Design review of a minibinder against a DUF3168 domain-containing protein from Planococcaceae

Target sequence, possibly a single domain of the protein: MIQTSLWPLQQAIFQRLSTDAAVMAIATGVHDAVEDGLVHPYITIGAPTTDPLATKNTFKEEVSVVIHAWSTYSGKKEAQEMLNTIMQAIGKGLSIEGPFKLLSVSYPSLQVIDDIDPRIKHGLASFTFTIKNI

Starting binder sequence: SRKERRAERIAREFARRNGLEPSLDVREDIVTLRRNGESAGGYIKELLRDPRRPFDERRVRRLLERLARRL

All structures and binding effects here were computed rather than measured, and only experiments could confirm them.

1. The first candidate made the replacement L67->R in the binder's third helix, where leucine had rested against target D114. Computed binding fell far below that of the starting design, which remained the reference. The candidate had no dependable bound pose. Although arginine can pair with aspartate, the position probably needed a compact, nonpolar side chain more than an opposite charge.

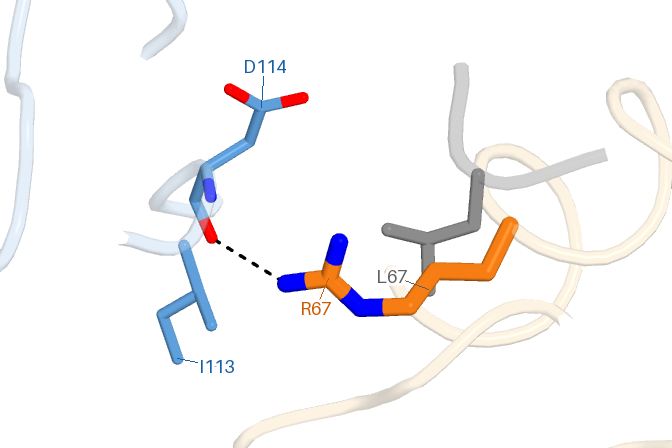
Binder L67->R is shown with the old side chain in gray, the new one in orange, and target I113 and D114 in blue. Here and below, any dashes link polar atoms that lie close in one sampled model; only those that persist from model to model count as bonds in the text.

2. One turn earlier in that helix, L63->E replaced a leucine that lay against target I116. This was predicted to weaken binding greatly, and the binder could not be placed reliably. Glutamate is costly to remove from water, and the hydrocarbon side chain of target I116 presumably offered nothing to repay that cost.

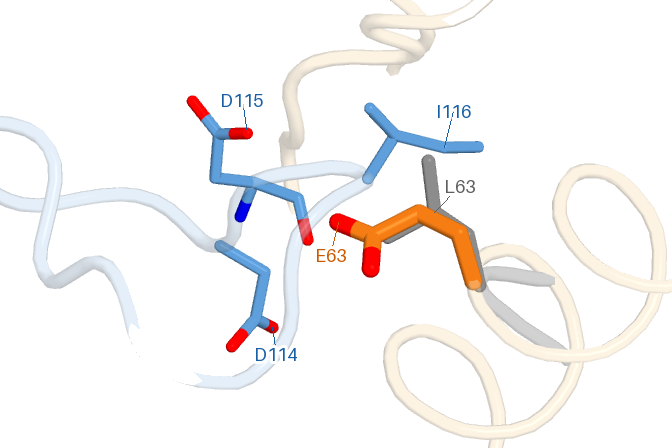
Binder L63->E is overlaid on the reference pose beside target D114, D115 and I116.

3. With L67->F, an aromatic ring took the place of the binder leucine touching target D114. Computed binding went down sharply. No trustworthy contacts emerged, but since phenylalanine is also hydrophobic, the likely difficulty was fitting its larger, rigid ring into the leucine's space.

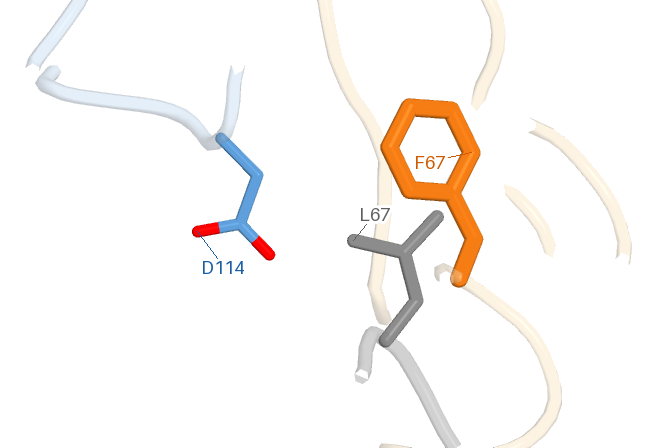
Binder L67->F appears next to target D114.

4. The replacement R66->L changed a third-helix arginine that formed a salt bridge with target D114, hydrogen-bonded to the target backbone at D115 and leaned on target P118. It was predicted to weaken binding severely, and the bound arrangement was uncertain. Leucine could in principle touch a proline, but its side chain has no charge or hydrogen-bond donors, which plausibly accounted for the loss.

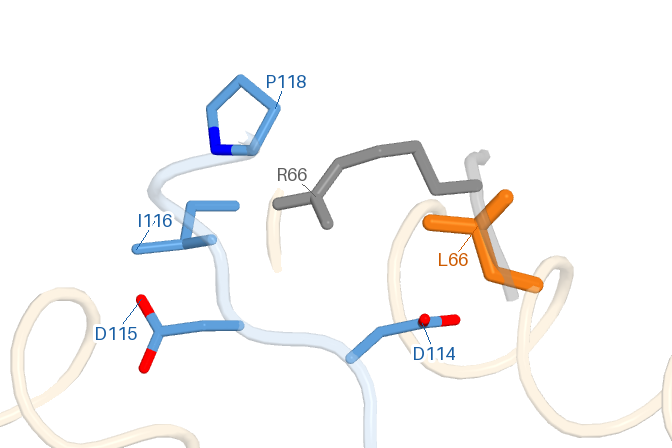
Binder R66->L is drawn with target D114, D115, I116 and P118.

5. In L67->I, the binder leucine beside target D114 became its isomer. Computed binding went down, though less than with arginine or phenylalanine, and no pose was convincing. Keeping the size and nonpolar character may have limited the damage. Isoleucine branches closer to the backbone, however, and probably suited the helix and its packing less well than leucine.

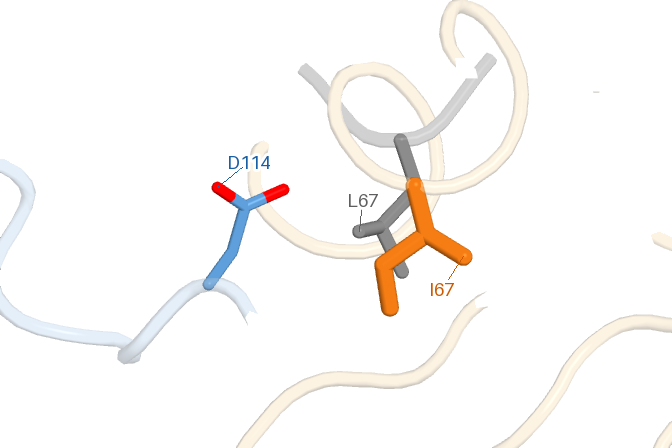
Binder L67->I is seen alongside target D114.

6. This candidate combined R27->E, at a binder loop residue that only grazed target T49, with L63->E, at the helix leucine against target I116. Together they were predicted to weaken binding by a wide margin, and the new contacts could not be established. L63->E had already done comparable harm alone, so the pair revealed little about glutamate at binder position 27.

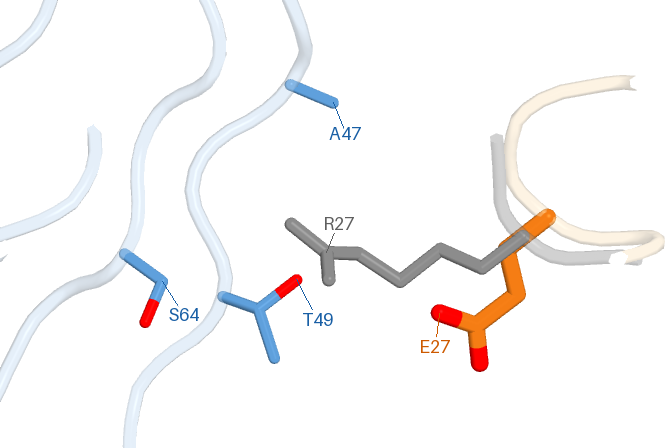
Binder R27->E is superimposed on the reference pose near target A47, T49 and S64.

7. R27->M gave the same binder loop a long, uncharged side chain in place of the arginine that brushed target T49. Computed binding dropped steeply, and no reliable complex emerged. So faint an original contact did not explain the size of the loss. The arginine's charge may have mattered to the loop's shape or to attraction over a longer range.

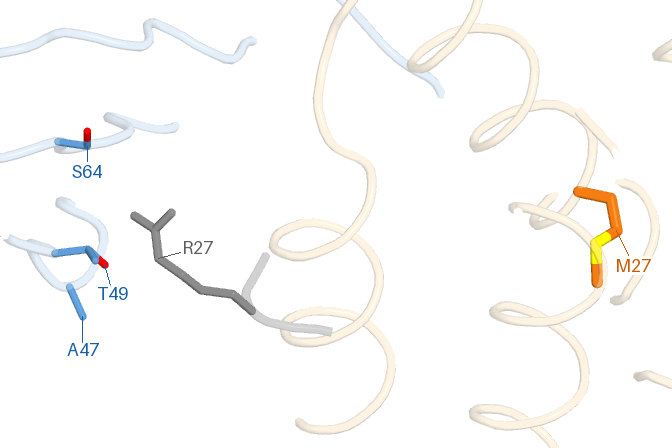
Binder R27->M is laid over the reference pose with target A47, T49 and S64.

8. L63->W put tryptophan where the binder's leucine met target I116. The replacement was predicted to weaken binding substantially, leaving the binder's placement unresolved. Taken with the glutamate result, this suggested that the position required both nonpolar character and a suitable shape, with the indole ring probably too bulky.

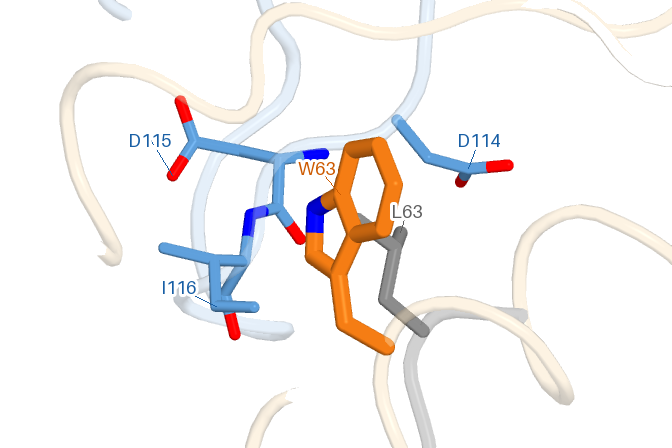
Binder L63->W is overlaid on the reference pose next to target D114, D115 and I116.

9. R66->K exchanged one positive residue for another at the binder position contacting target D114, D115 and P118. Computed binding declined, by less than it had with leucine, and the pose was again doubtful. Charge apparently supplied part of what was needed. Arginine's flat guanidinium group can also spread hydrogen bonds over neighboring acceptors in a geometry that lysine's amine probably could not reproduce.

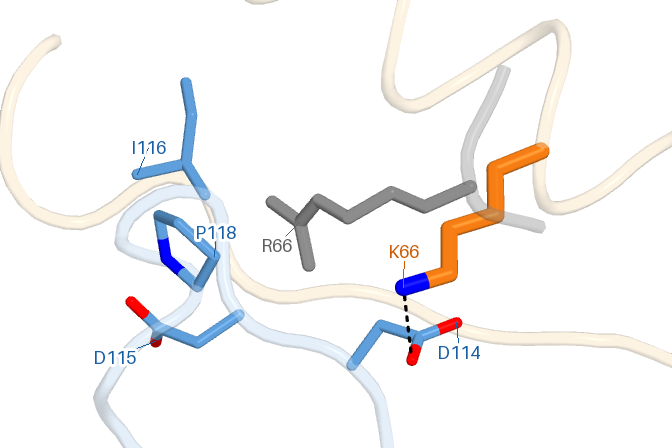
Binder R66->K appears among target D114, D115, I116 and P118.

10. G41->A added a methyl group in the binder's third strand, where glycine made a backbone-to-backbone hydrogen bond with target D114. This was predicted to strengthen binding, and the candidate became the reference. Alanine kept the hydrogen bond and gained contact with target I113. Its methyl group likely filled a small hydrophobic space, and it may also have made the strand less flexible.

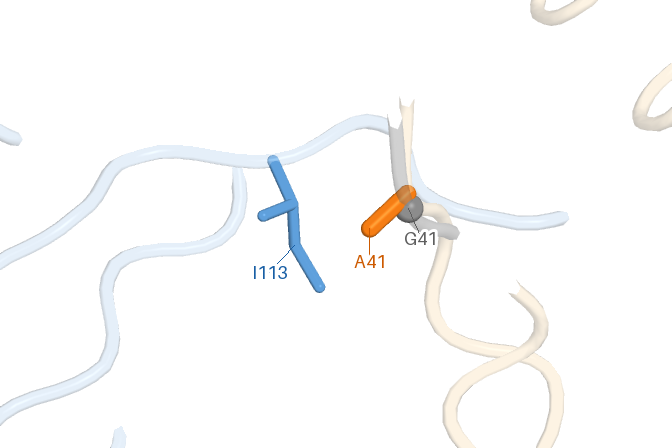
Binder G41->A is shown beside target I113.

11. On the reference carrying A41, Y43->W enlarged another residue of the third strand. The tyrosine had nestled among target H68, W70, D115 and H122, while its backbone hydrogen-bonded to that of target D114 and I116. Computed binding went down heavily, with no credible pose for the candidate. A site fitted to tyrosine may have been unable to accept the wider ring or do without the hydroxyl.

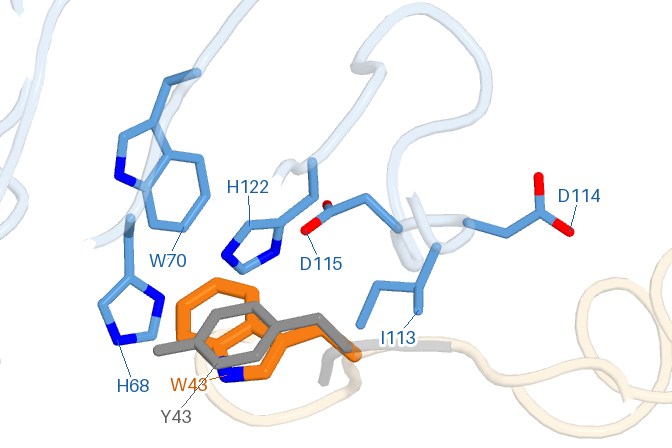
Binder Y43->W is drawn with target H68, W70, I113, D114, D115 and H122.

12. In the binder's second strand, I30->W replaced an isoleucine that sat against target I113. The change was predicted to weaken binding markedly, and the tryptophan's contacts remained unknown. Isoleucine favors strands and packs compactly against other aliphatic groups, whereas tryptophan probably crowded this part of the interface.

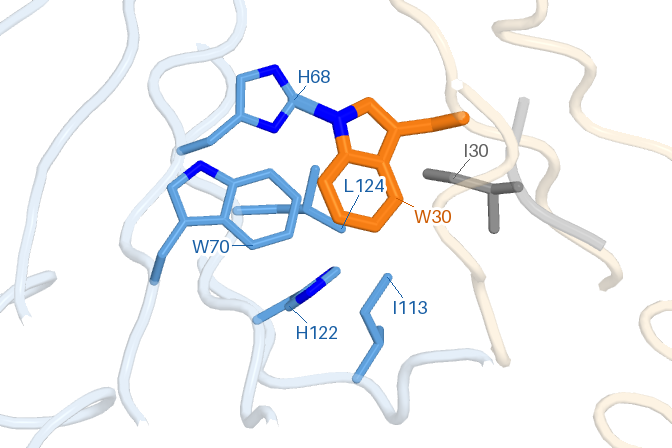
Binder I30->W is seen with target H68, W70, I113, H122 and L124.

13. L63->V shortened the binder side chain resting on target I116. Computed binding ended far below the reference, without a well-defined complex. Valine has less reach than leucine and is less favorable in a helix. Since charged, larger and smaller residues had all fared badly, the position appeared to depend on leucine's particular fit.

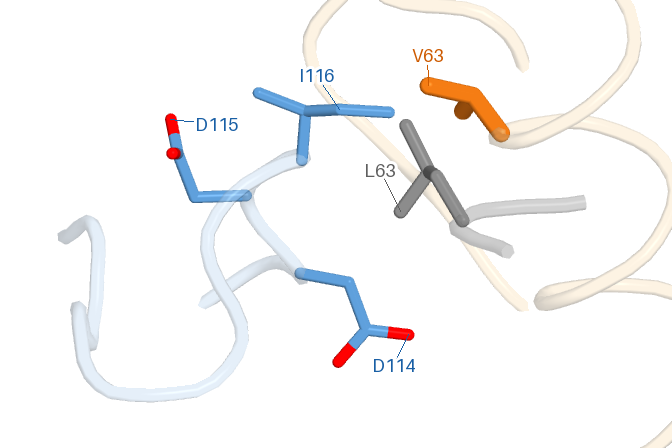
Binder L63->V appears near target D114, D115 and I116.

14. This candidate paired E28->Q, at a binder loop residue touching target V66, with R62->E, at a third-helix residue with no persistent target contact. Computed binding went up, and both replacements joined A41 in the reference. Binder Q28 still touched target V66, binder E62 had no lasting partner on the target, and binder I30 gained contact with target L124. Removing a charge beside a valine may have helped, but neither replacement was tried alone, so neither could be credited.

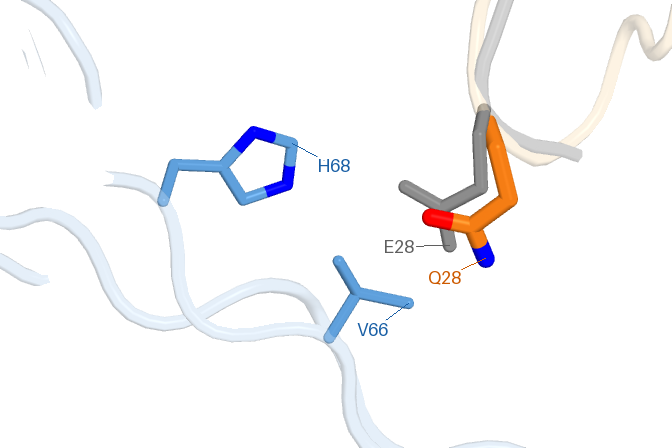
Binder E28->Q is shown with target V66 and H68.

15. G42->V and Y43->R altered adjacent residues of the binder's third strand. The glycine had lightly touched target I113 and D114, while the tyrosine lay among target H68, W70, D115 and H122 and paired with the target backbone. The combination was predicted to weaken binding greatly and gave no dependable pose. Valine may have crowded the strand pairing, or arginine may have been a poor substitute for the aromatic ring, but the effects could not be separated.

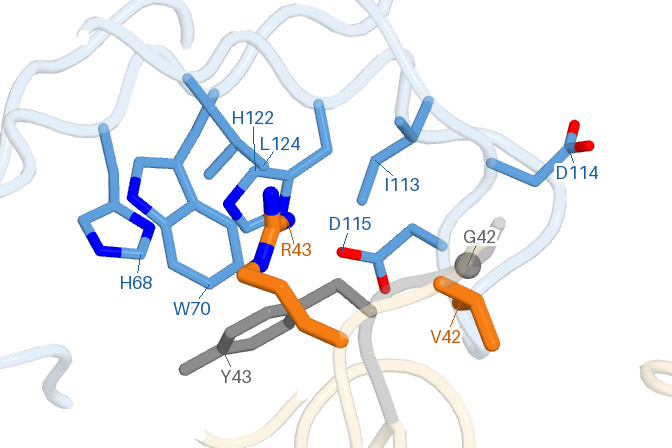
Binder G42->V and Y43->R are overlaid on the reference pose with target H68, W70, I113, D114, D115, H122 and L124.

16. L47->V in the binder's second helix and L63->F in its third changed leucines that both pressed against target I116. Computed binding fell a long way, and the new contacts were uncertain. Shrinking one side chain while enlarging the other apparently did not recreate the fit around that isoleucine. This agreed with the earlier results at binder position 63 but left the effect of L47->V open.

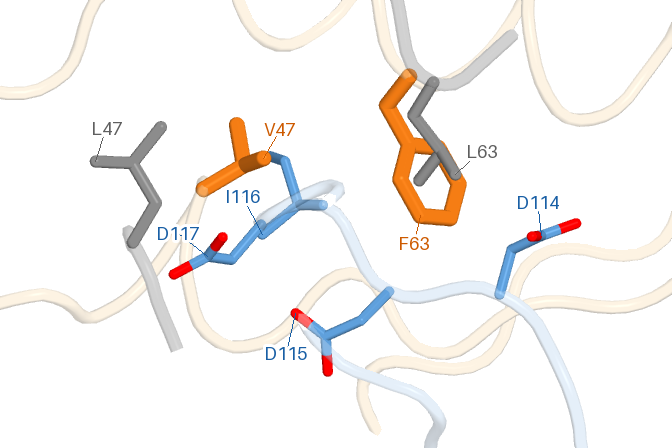
Binder L47->V and L63->F are superimposed on the reference pose near target D114, D115, I116 and D117.

17. Y43->W was made again, now on the reference containing Q28, A41 and E62, where the tyrosine still contacted target H68, W70, D115 and H122. It was predicted to weaken binding sharply. This time tryptophan was modelled with the same neighbors and the same backbone hydrogen bonds to target D114 and I116. The contacts therefore did not explain the loss, which may have reflected a poorer ring fit or the missing hydroxyl.

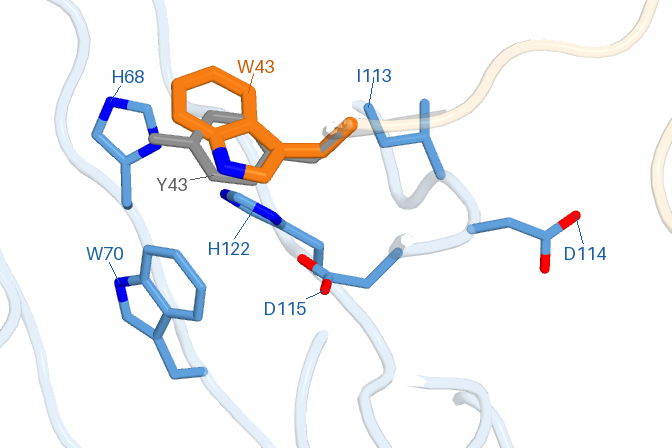
Binder Y43->W is shown among target H68, W70, I113, D114, D115 and H122.

18. V60->F enlarged a residue of the binder's third helix that made only glancing contact with target I116. Computed binding rose strongly, and F60 was carried into the reference. Phenylalanine likewise hardly touched target I116. Elsewhere, binder I30 lost its contact with target L124, and like charges were no longer close between binder E46 and target D115 or binder D50 and target D36. The ring may have repacked the binder's helices and so eased repulsion, since its direct contact did not account for the gain.

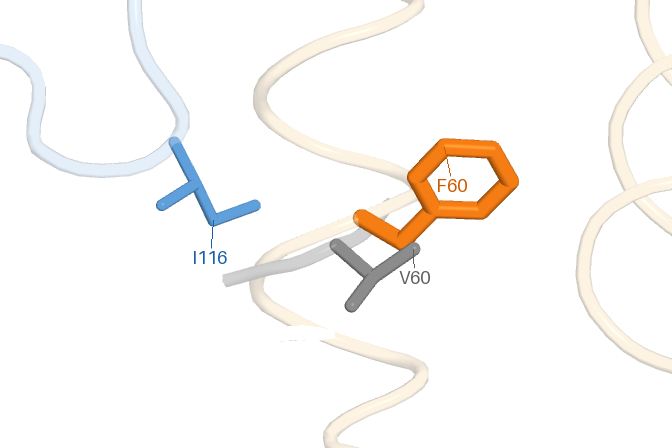
Binder V60->F is drawn beside target I116.

19. K45->G removed a side chain in the binder's second helix that had no sustained contact with the target. The replacement was predicted to strengthen binding and was kept. Glycine made no regular target contact either, but binder R27 gained a hydrogen bond to target T49 and binder R52 a salt bridge with target D36, while binder R66 lost its salt bridge with target D114. The effect was presumably indirect, perhaps through a backbone adjustment that glycine allowed.

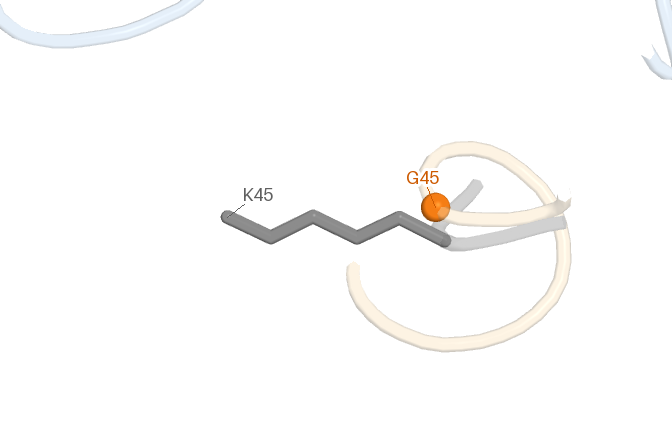
Binder K45->G is shown with no target residue near enough to be drawn.

The best design overall carried E28->Q, G41->A, K45->G, V60->F and R62->E. Its computed binding was far above that of the starting design, and its interface was predicted with confidence.

Final binder sequence: SRKERRAERIAREFARRNGLEPSLDVRQDIVTLRRNGESAAGYIGELLRDPRRPFDERRFRELLERLARRL

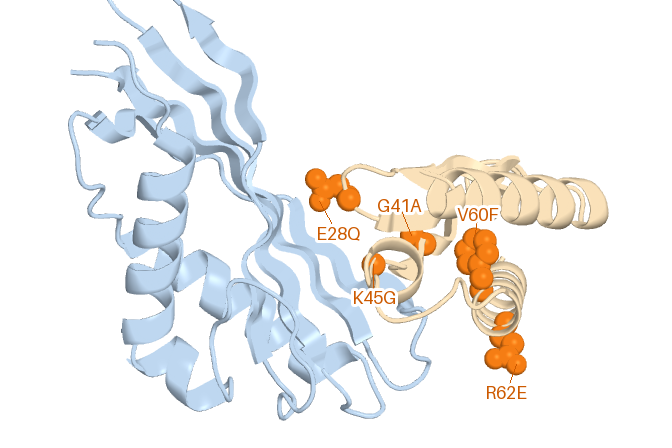
The whole final complex is shown with the target in pale blue, the binder in pale orange, and side chains that differ from the start as orange spheres.

The predictions favored a binder that paired a strand with the target's I113 to I116 segment and surrounded it with closely fitted side chains. Binder A41 and Y43 supplied the backbone hydrogen bonds, with tyrosine the preferred side chain against target H68, W70, D115 and H122. Compact nonpolar residues, binder I30 and A41, covered target I113. Binder L47, R59 and L63 gathered around target I116, and leucine outperformed every alternative tried at binder positions 63 and 67.

Around this center, the modelled interface relied on arginines facing acidic and polar groups. Binder R70 paired with target D114, binder R52 with target D36, and binder R27 hydrogen-bonded to target T49. Binder R66 bonded to the target backbone at D115 and I116 and lay against target P118, so its value probably went beyond the salt bridge it had lost.

The predictions argued against tryptophan at binder positions 30, 43 and 63, against charge or altered shape at 63 and 67, and against giving up arginine at 27 or 66. They favored keeping those residues and making a small addition such as A41, or changing positions with little direct target contact, as with binder F60 and G45.